A tryptophan on one of the target's helices offers a broad aromatic face to a binder, beside a stretch of strands and loops. The target is 20S proteasome A and B subunits, of which the chain shown may be just one domain, and the binder is an 80-residue minibinder. Nothing here was measured in a laboratory: structures and binding effects alike are computed.

Target sequence: MTCIVYRDGVLAADARVLDLWTPCGNVQKIGKRKGPGGTLLFGAAGESAYVQIFNDWVRSPAFDEWLASGGRDAYCDMGRPEKPDKETNGYIILPDGLCLRFESGAPAYTMRAPFYAFGSGTWSALGALHMGATAPQAVEAAAKCDIGTGKLAAVLYADDREDWIAPAA

Starting binder: SAVERALRRVDELIRQIEGSDDPQAQRDLRRWRPKKAREYEEMRRAGATDFQLDYYLQLVIAAYERMLELAEQRAARRAQ

Backbone model:
């Protein structure tokens, strides 16, 4: 269960994990790194173990090789040891705002939109975004409406603004 | 409506993938089509709005367009 939101070079997320519709912990869902042409913002939704595997892959030399090839292996395993039965979705937002999407059982594909929302909180966040909310505001709106969305936990910037990570409780 | 247009586009892409004779695209379609149809119907049954349905269908369209693009690239390589 997840809410990850992008708008205007800003990526924001909660950290909540659910087990059987019960909050049971937190995990970091988004990251950033240097890439060609600027900062890449990324994250994943789905089972927490696979969220970490995707984010680790984006930080790894295997991802550097994939990116250098222009993503020609559209069916790369994203660091997963086998094709999972469970839904895991990965997202990379390029410096120009193009979103690369990685879904289980499909080749990597792209989408371009003025903003993006991912995870169980998508519909709540999209409502706020259509009203002009920033990415952090949209996560906060989703946290009020979606049981799968915890409070805002991270805000990452594509430019040189200072990232914000919620303090430990 | 936007949803009706998106559904027609999905059907068109499915037909093009089926007609491509590309084994990988056929495997992708066999896995994805029933799953995405079930998810769409679950959204409808849960009372999803046309906006929510259209947003979801644009994701499906983008994935099918990529499957077809890859099939076309493989066909071009075979013709060389």
């Amino acid at each position: 269960m997840t809410c990850i939101v992008y708008r205007d070079g800003v990526l924001a997320a909660d950290a909540r994990v659910l087990d059987l519709w019960t909050p049971c912990g937190n995990v970091q869902k988004i990251g950033k790194r240097k890439g060609p042409g600027g900062t890449l913002l990324f994250g994943a939704a789905g089972e927490s173990a696979y969220v970490q595997i995707f984010n680790d892959w984006v930080r790894s030399p295997a991802f550097d090789e994939w990116l250098a090839s222009g993503g020609r292996d559209a069916y790369c395993d994203m660091g997963r040891p086998e094709k999972p039965d469970k839904e895991t979705n990965g997202y990379i937002i390029l410096p120009d705002g193009l979103c690369l999407r990685f879904e289980s059982g499909a080749p990597a594909y792209t989408m371009r939109a003025p903003f993006y929302a991912f995870g169980s909180g998508t519909w709540s966040a999209l409502g706020a975004l259509h009203m002009g909310a920033t990415a952090p505001q949209a996560v906060e709106a989703a946290a009020k409406c979606d049981i799968g969305t915890g409070k805002l936990a991270a805000v990452l910037y594509a430019d040189d603004r200072e990232d914000w990570i919620a303090p430990a409780a | 409506s936007a949803v009706e247009r998106a559904l027609r586009r999905v059907d068109e892409l499915i037909r093009q993938i089926e007609g491509s004779d590309d084994p990988q695209a056929q495997r992708d379609l066999r896995r994805w089509r029933p799953k995405k149809a079930r998810e769409y119907e679950e959204m409808r049954r849960a009372g999803a709005t046309d906006f929510q349905l259209d947003y979801y269908l644009q994701l499906v369209i983008a994935a099918y367009e990529r499957m077809l693009e890859l099939a076309e690239q493989r066909a071009a390589r075979r013709a060389q």

The binder's second helix lies against the target's Tyr75, Glu87, Glu103 and Trp123, while its third runs from His130 past Trp123 and Tyr109 to Pro107. Every swap is made in the binder, and each variant is compared with the working design, the best one so far.

What happens with K36L, in the binder's second helix?

Prediction: Computed binding goes down sharply. Lys36 forms a salt bridge with the target's Glu103, which uncharged leucine cannot do. The lost charge pair is a likely cause, though the variant's pose is too uncertain to confirm it.

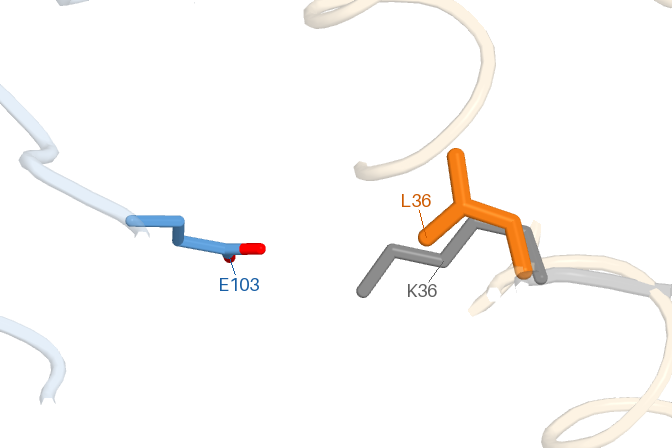
K36L laid onto the earlier design's pose near the target's Glu103, with the old side chain gray, the new one orange and target residues blue. In every panel, a dashed line is a polar contact in that particular model; some don't hold up in repeat predictions, and the text doesn't count them.

How does F51E, in the third helix, compare?

Prediction: Computed binding hardly moves. Phe51 rests against the target's Leu126 and His130, whereas glutamate finds no lasting partner. The binder also loses Tyr55's hydrogen bond to the target's Ala117 backbone and Leu70's contact with its Ala74, at no apparent net cost.

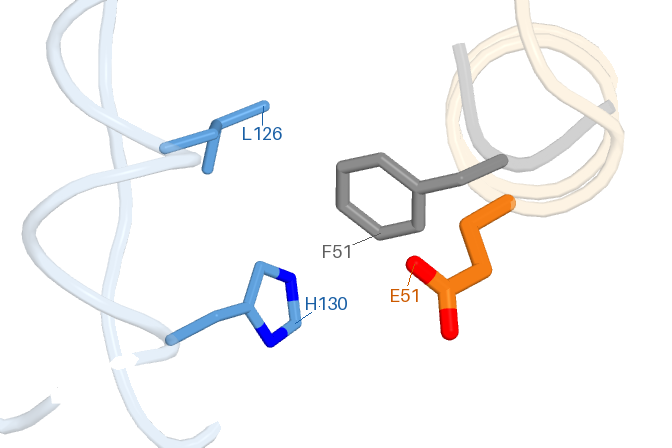
F51E beside the target's Leu126 and His130.

What does R66F do farther along that helix?

Prediction: The variant underperforms in silico. Arg66 lies against the target's Pro107 and Tyr109 and hydrogen-bonds to its Ala108 backbone. Phenylalanine touches Ala108 and Tyr109 but cannot supply that bond, which may explain the decline. A new salt bridge from the binder's Lys35 to the target's Glu103 does not rescue it.

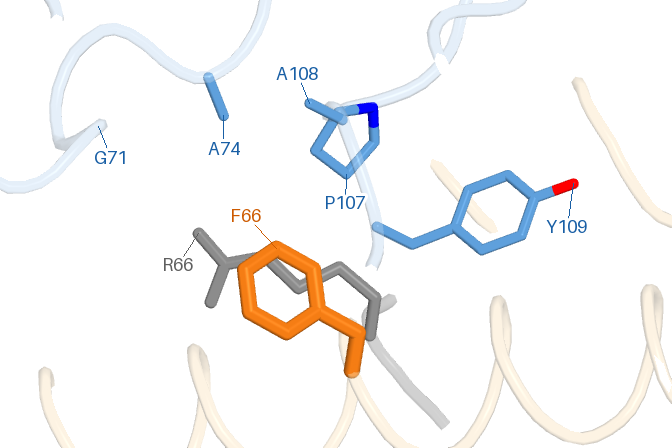
R66F with the target's Pro107, Ala108 and Tyr109.

What follows from Y55R, in the third helix?

Prediction: This is expected to be a weaker binder. Tyr55 nestles against the target's Trp123 and Leu126 while hydrogen-bonding to its Ala117 backbone. A flexible, charged arginine probably suits this greasy patch less well, but the variant cannot be placed reliably.

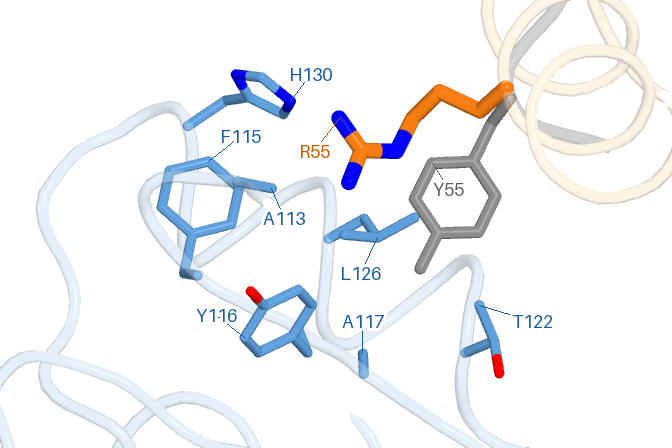
Y55R among target residues including Ala117, Thr122 and Leu126.

How does the binder respond to F51P?

Prediction: It comes out about level. Proline gives up the phenyl ring's contact with the target's Leu126 and only grazes His130. Two very different replacements now suggest that this ring contributes little.

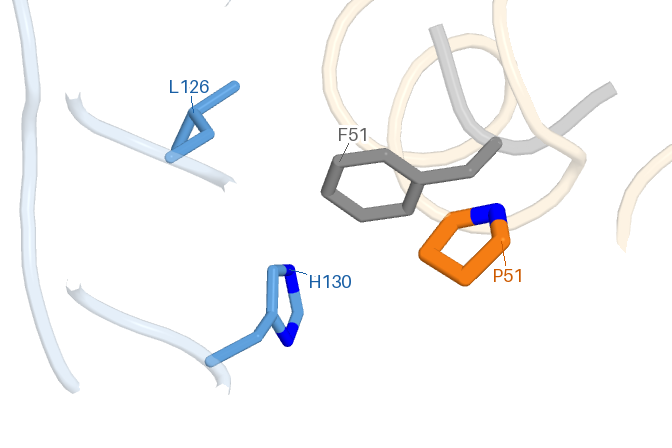
F51P next to the target's Leu126 and His130.

And what of R66Y?

Prediction: The swap is computed to be unfavorable. No dependable pose emerges, so tyrosine's contacts are unknown. Despite its hydroxyl, it may be unable to reproduce arginine's long, flexible reach to the target's Ala108 backbone.

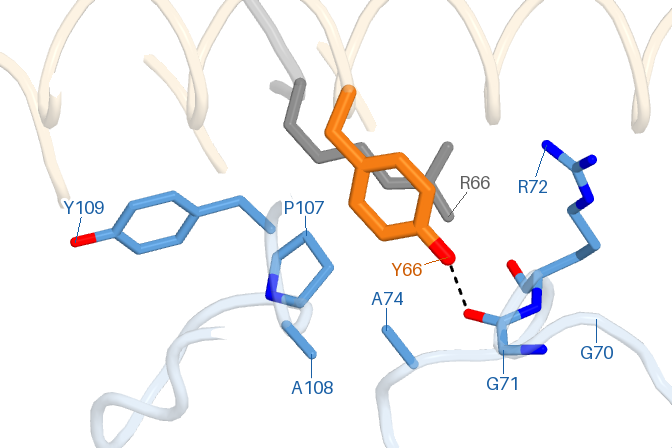
R66Y near the target's Pro107, Ala108 and Tyr109.

What is the effect of L59I, midway along the third helix?

Prediction: The variant outperforms in silico and becomes the working design. Leucine touches the target's Arg101 and Met111; isoleucine keeps both and adds Tyr109. The two side chains are equally large, so branching closer to the backbone seems to fit these strands better.

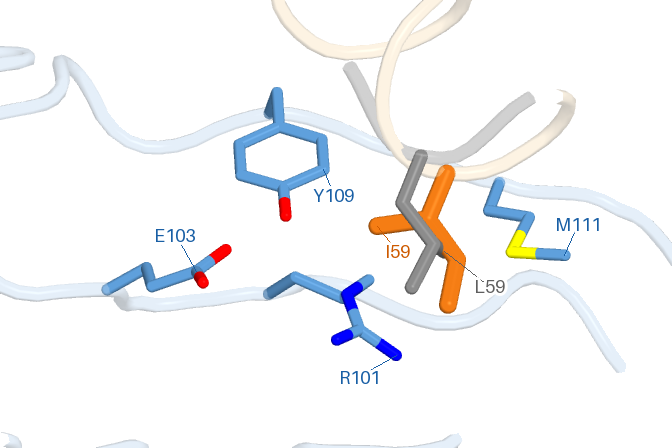
L59I with the target's Arg101, Tyr109 and Met111.

Where does W32Y, in the second helix, lead?

Prediction: Computed binding goes up, and the swap is carried forward. Tryptophan covers the target's Glu103, Gly105, Ala106 and Tyr109. Tyrosine gives up Tyr109 but adds a hydrogen bond to Glu103, whose carboxylate is a natural partner for a hydroxyl. The binder's Lys35 also gains a salt bridge to Glu103 and a hydrogen bond to the target's Ser104 backbone.

This polar network plausibly outweighs the costs: the binder's Glu39 now sits near the like-charged Glu103, and its Phe51, Gln52 and Tyr55 each lose an interaction.

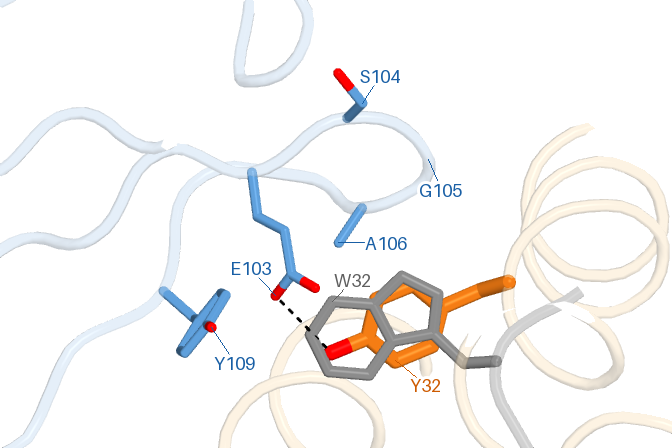
W32Y beside the target's Glu103, Ser104, Gly105 and Ala106.

What does Y32H make of the same spot?

Prediction: It comes out far behind. Histidine still hydrogen-bonds to the target's Glu103, but the smaller ring otherwise rests only on Ala106, and the binder's Lys35 loses its links to Glu103 and Ser104. The hydrogen bond alone appears insufficient.

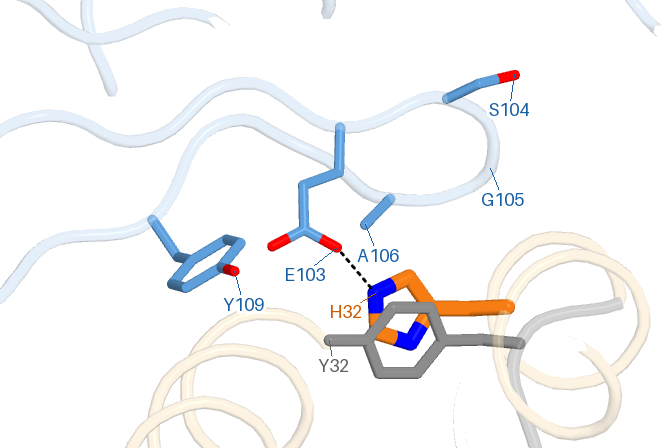
Y32H with the target's Glu103, Gly105 and Ala106.

What about P23A, near the start of the second helix?

Prediction: Computed binding is essentially unchanged. Neither proline nor alanine makes lasting contact with the target, which fits a position outside the interface.

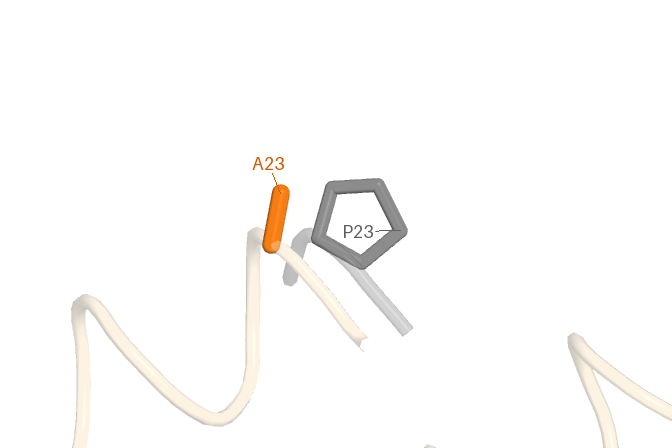
P23A, with no target residue close enough to be drawn.

How does A63F fare in the third helix?

Prediction: The swap is computed to be strongly unfavorable. Alanine sits against the target's Tyr109, and phenylalanine extends to Glu103 and Ala106 as well. However, the binder's Tyr32 leaves Glu103 to hydrogen-bond with the backbone of the target's Ser104, Gly105 and Ala106, and Lys35 loses its bond to Ser104. The added ring probably crowds out a better arrangement.

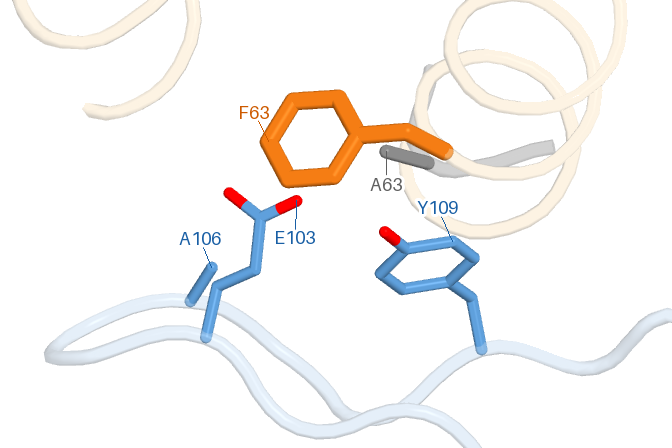
A63F among the target's Glu103, Ala106 and Tyr109.

What comes of E39Y, in the second helix?

Prediction: The variant is expected to be a much weaker binder. Glu39 lies near the target's negatively charged Glu87 and Glu103. Tyrosine should remove that repulsion, and it makes no steady contact of its own, so the contacts leave the drop unexplained.

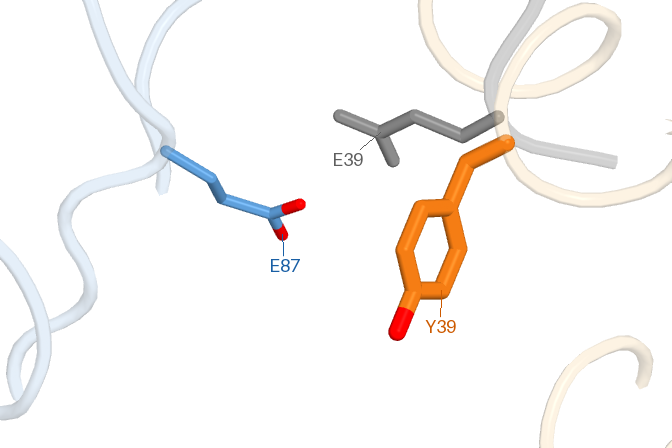
E39Y near the target's Glu87.

How does Y32M measure up?

Prediction: It underperforms in silico. Methionine touches the target's Glu103 and Ala106 but loses Gly105 and the hydrogen bond to Glu103. Elsewhere in the binder, Lys35 lets go of the target's Ser104, while Tyr55 regains its bond to Ala117 but loses Trp123. Tyrosine's advantage at position 32 seems to lie in combining coverage with a bond to Glu103.

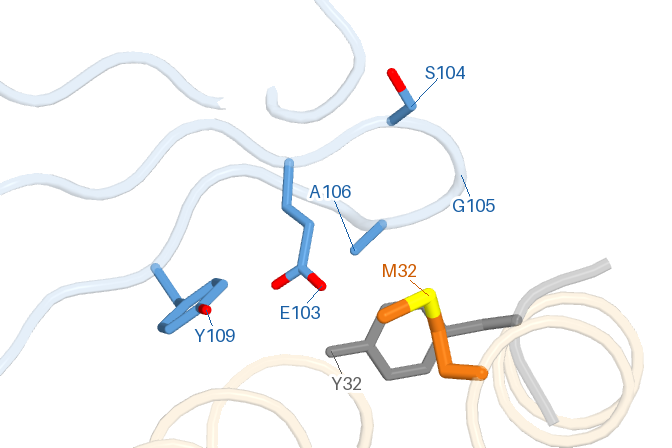
Y32M with the target's Glu103, Gly105 and Ala106.

What does T49P/Y56N do, with one swap in a loop and one in the third helix?

Prediction: The pair comes out ahead and enters the working design. Neither residue at position 49 holds contact with the target, nor does Tyr56, but Asn56 settles against the target's Trp123. The binder's Gln52 gains a hydrogen bond to that tryptophan's backbone, its Phe51 reaches Gly127 and its Tyr55 reaches Met111, while Glu39 is no longer close to the target's Glu103.

Asparagine may let the helix seat more closely, and proline may stiffen the loop. Neither swap is tried alone, so the credit cannot be divided.

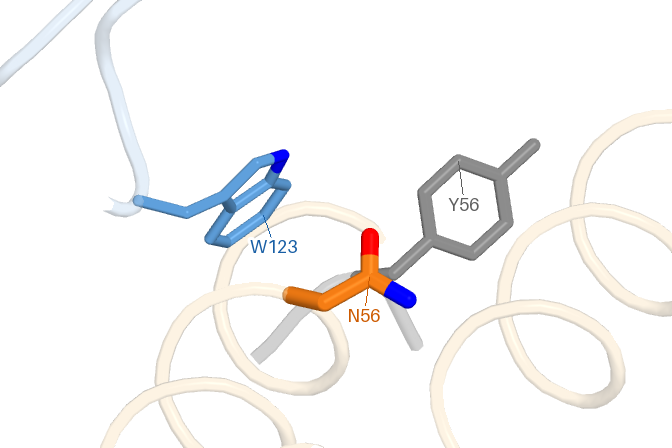
Y56N beside the target's Trp123.

What does R66F do in this changed setting?

Prediction: Computed binding goes down steeply. Phenylalanine touches the target's Pro107, Ala108 and Tyr109 but lacks arginine's backbone hydrogen bond. The binder also loses the Lys35 salt bridge to Glu103 and Tyr55's contact with Met111. Aromatic contact again seems a poor substitute for arginine.

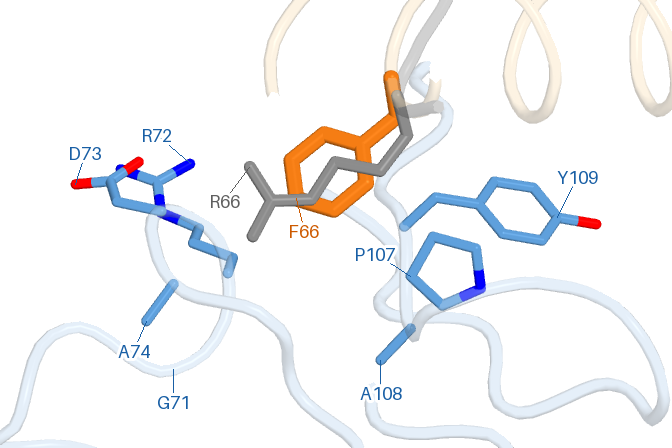
R66F against the target's Pro107, Ala108 and Tyr109.

What happens with L70F, later in the third helix?

Prediction: The variant falls far behind in the prediction. Leucine fits against the target's Ala74, Tyr75 and Pro107. Phenylalanine loses Tyr75, although the binder's Gln24 gains a hydrogen bond to it. A rigid, larger ring may suit this nook poorly, but the contacts only partly account for so large a fall.

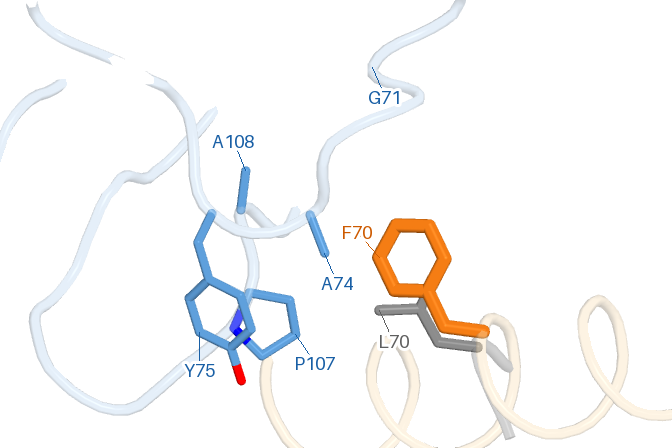
L70F among the target's Ala74, Tyr75 and Pro107.

How does R31L, in the second helix, turn out?

Prediction: The swap is computed to be neutral and is not kept. Arginine and leucine both just brush the target's Gly105, so charge appears to matter little here.

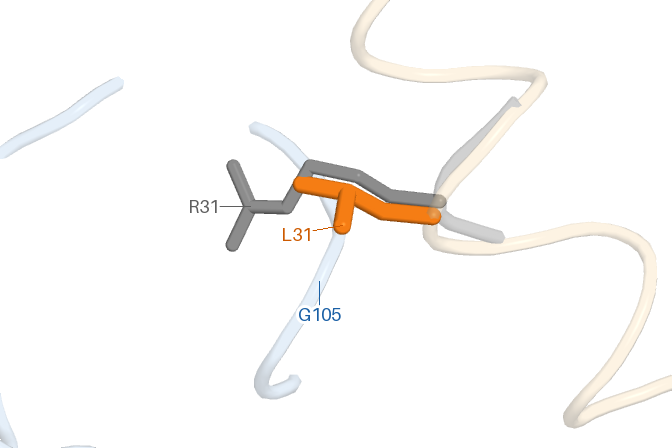
R31L near the target's Gly105.

The best design overall carries W32Y/T49P/Y56N/L59I. It is expected to be a much stronger binder than the starting design, and its interface is modelled with confidence.

Final binder: SAVERALRRVDELIRQIEGSDDPQAQRDLRRYRPKKAREYEEMRRAGAPDFQLDYNLQIVIAAYERMLELAEQRAARRAQ

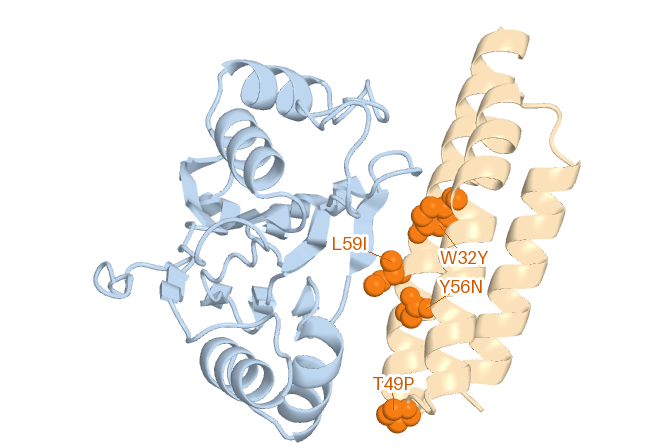
The whole final complex, with the target pale blue, the binder pale orange and the side chains that differ from the start as orange spheres.

Against this target, the predictions favor a polar network around its Glu103, built from the binder's Tyr32 and positively charged Lys35 and Lys36. Along the binder's third helix, they favor tyrosine at 55 against the target's Trp123 and Leu126, isoleucine at 59 against Arg101 and Met111, a small alanine at 63 against Tyr109, arginine at 66 for the Ala108 backbone, and leucine at 70 beside Ala74, Tyr75 and Pro107. The binder's Pro49 and Asn56 are supported only as a pair, and its positions 23, 31 and 51 tolerate the swaps tried.

The predictions disfavor leucine at binder position 36, histidine or methionine at 32, and arginine at 55. Above all, they warn against adding aromatic rings at 39, 63, 66 or 70, even where a ring touches more of the target.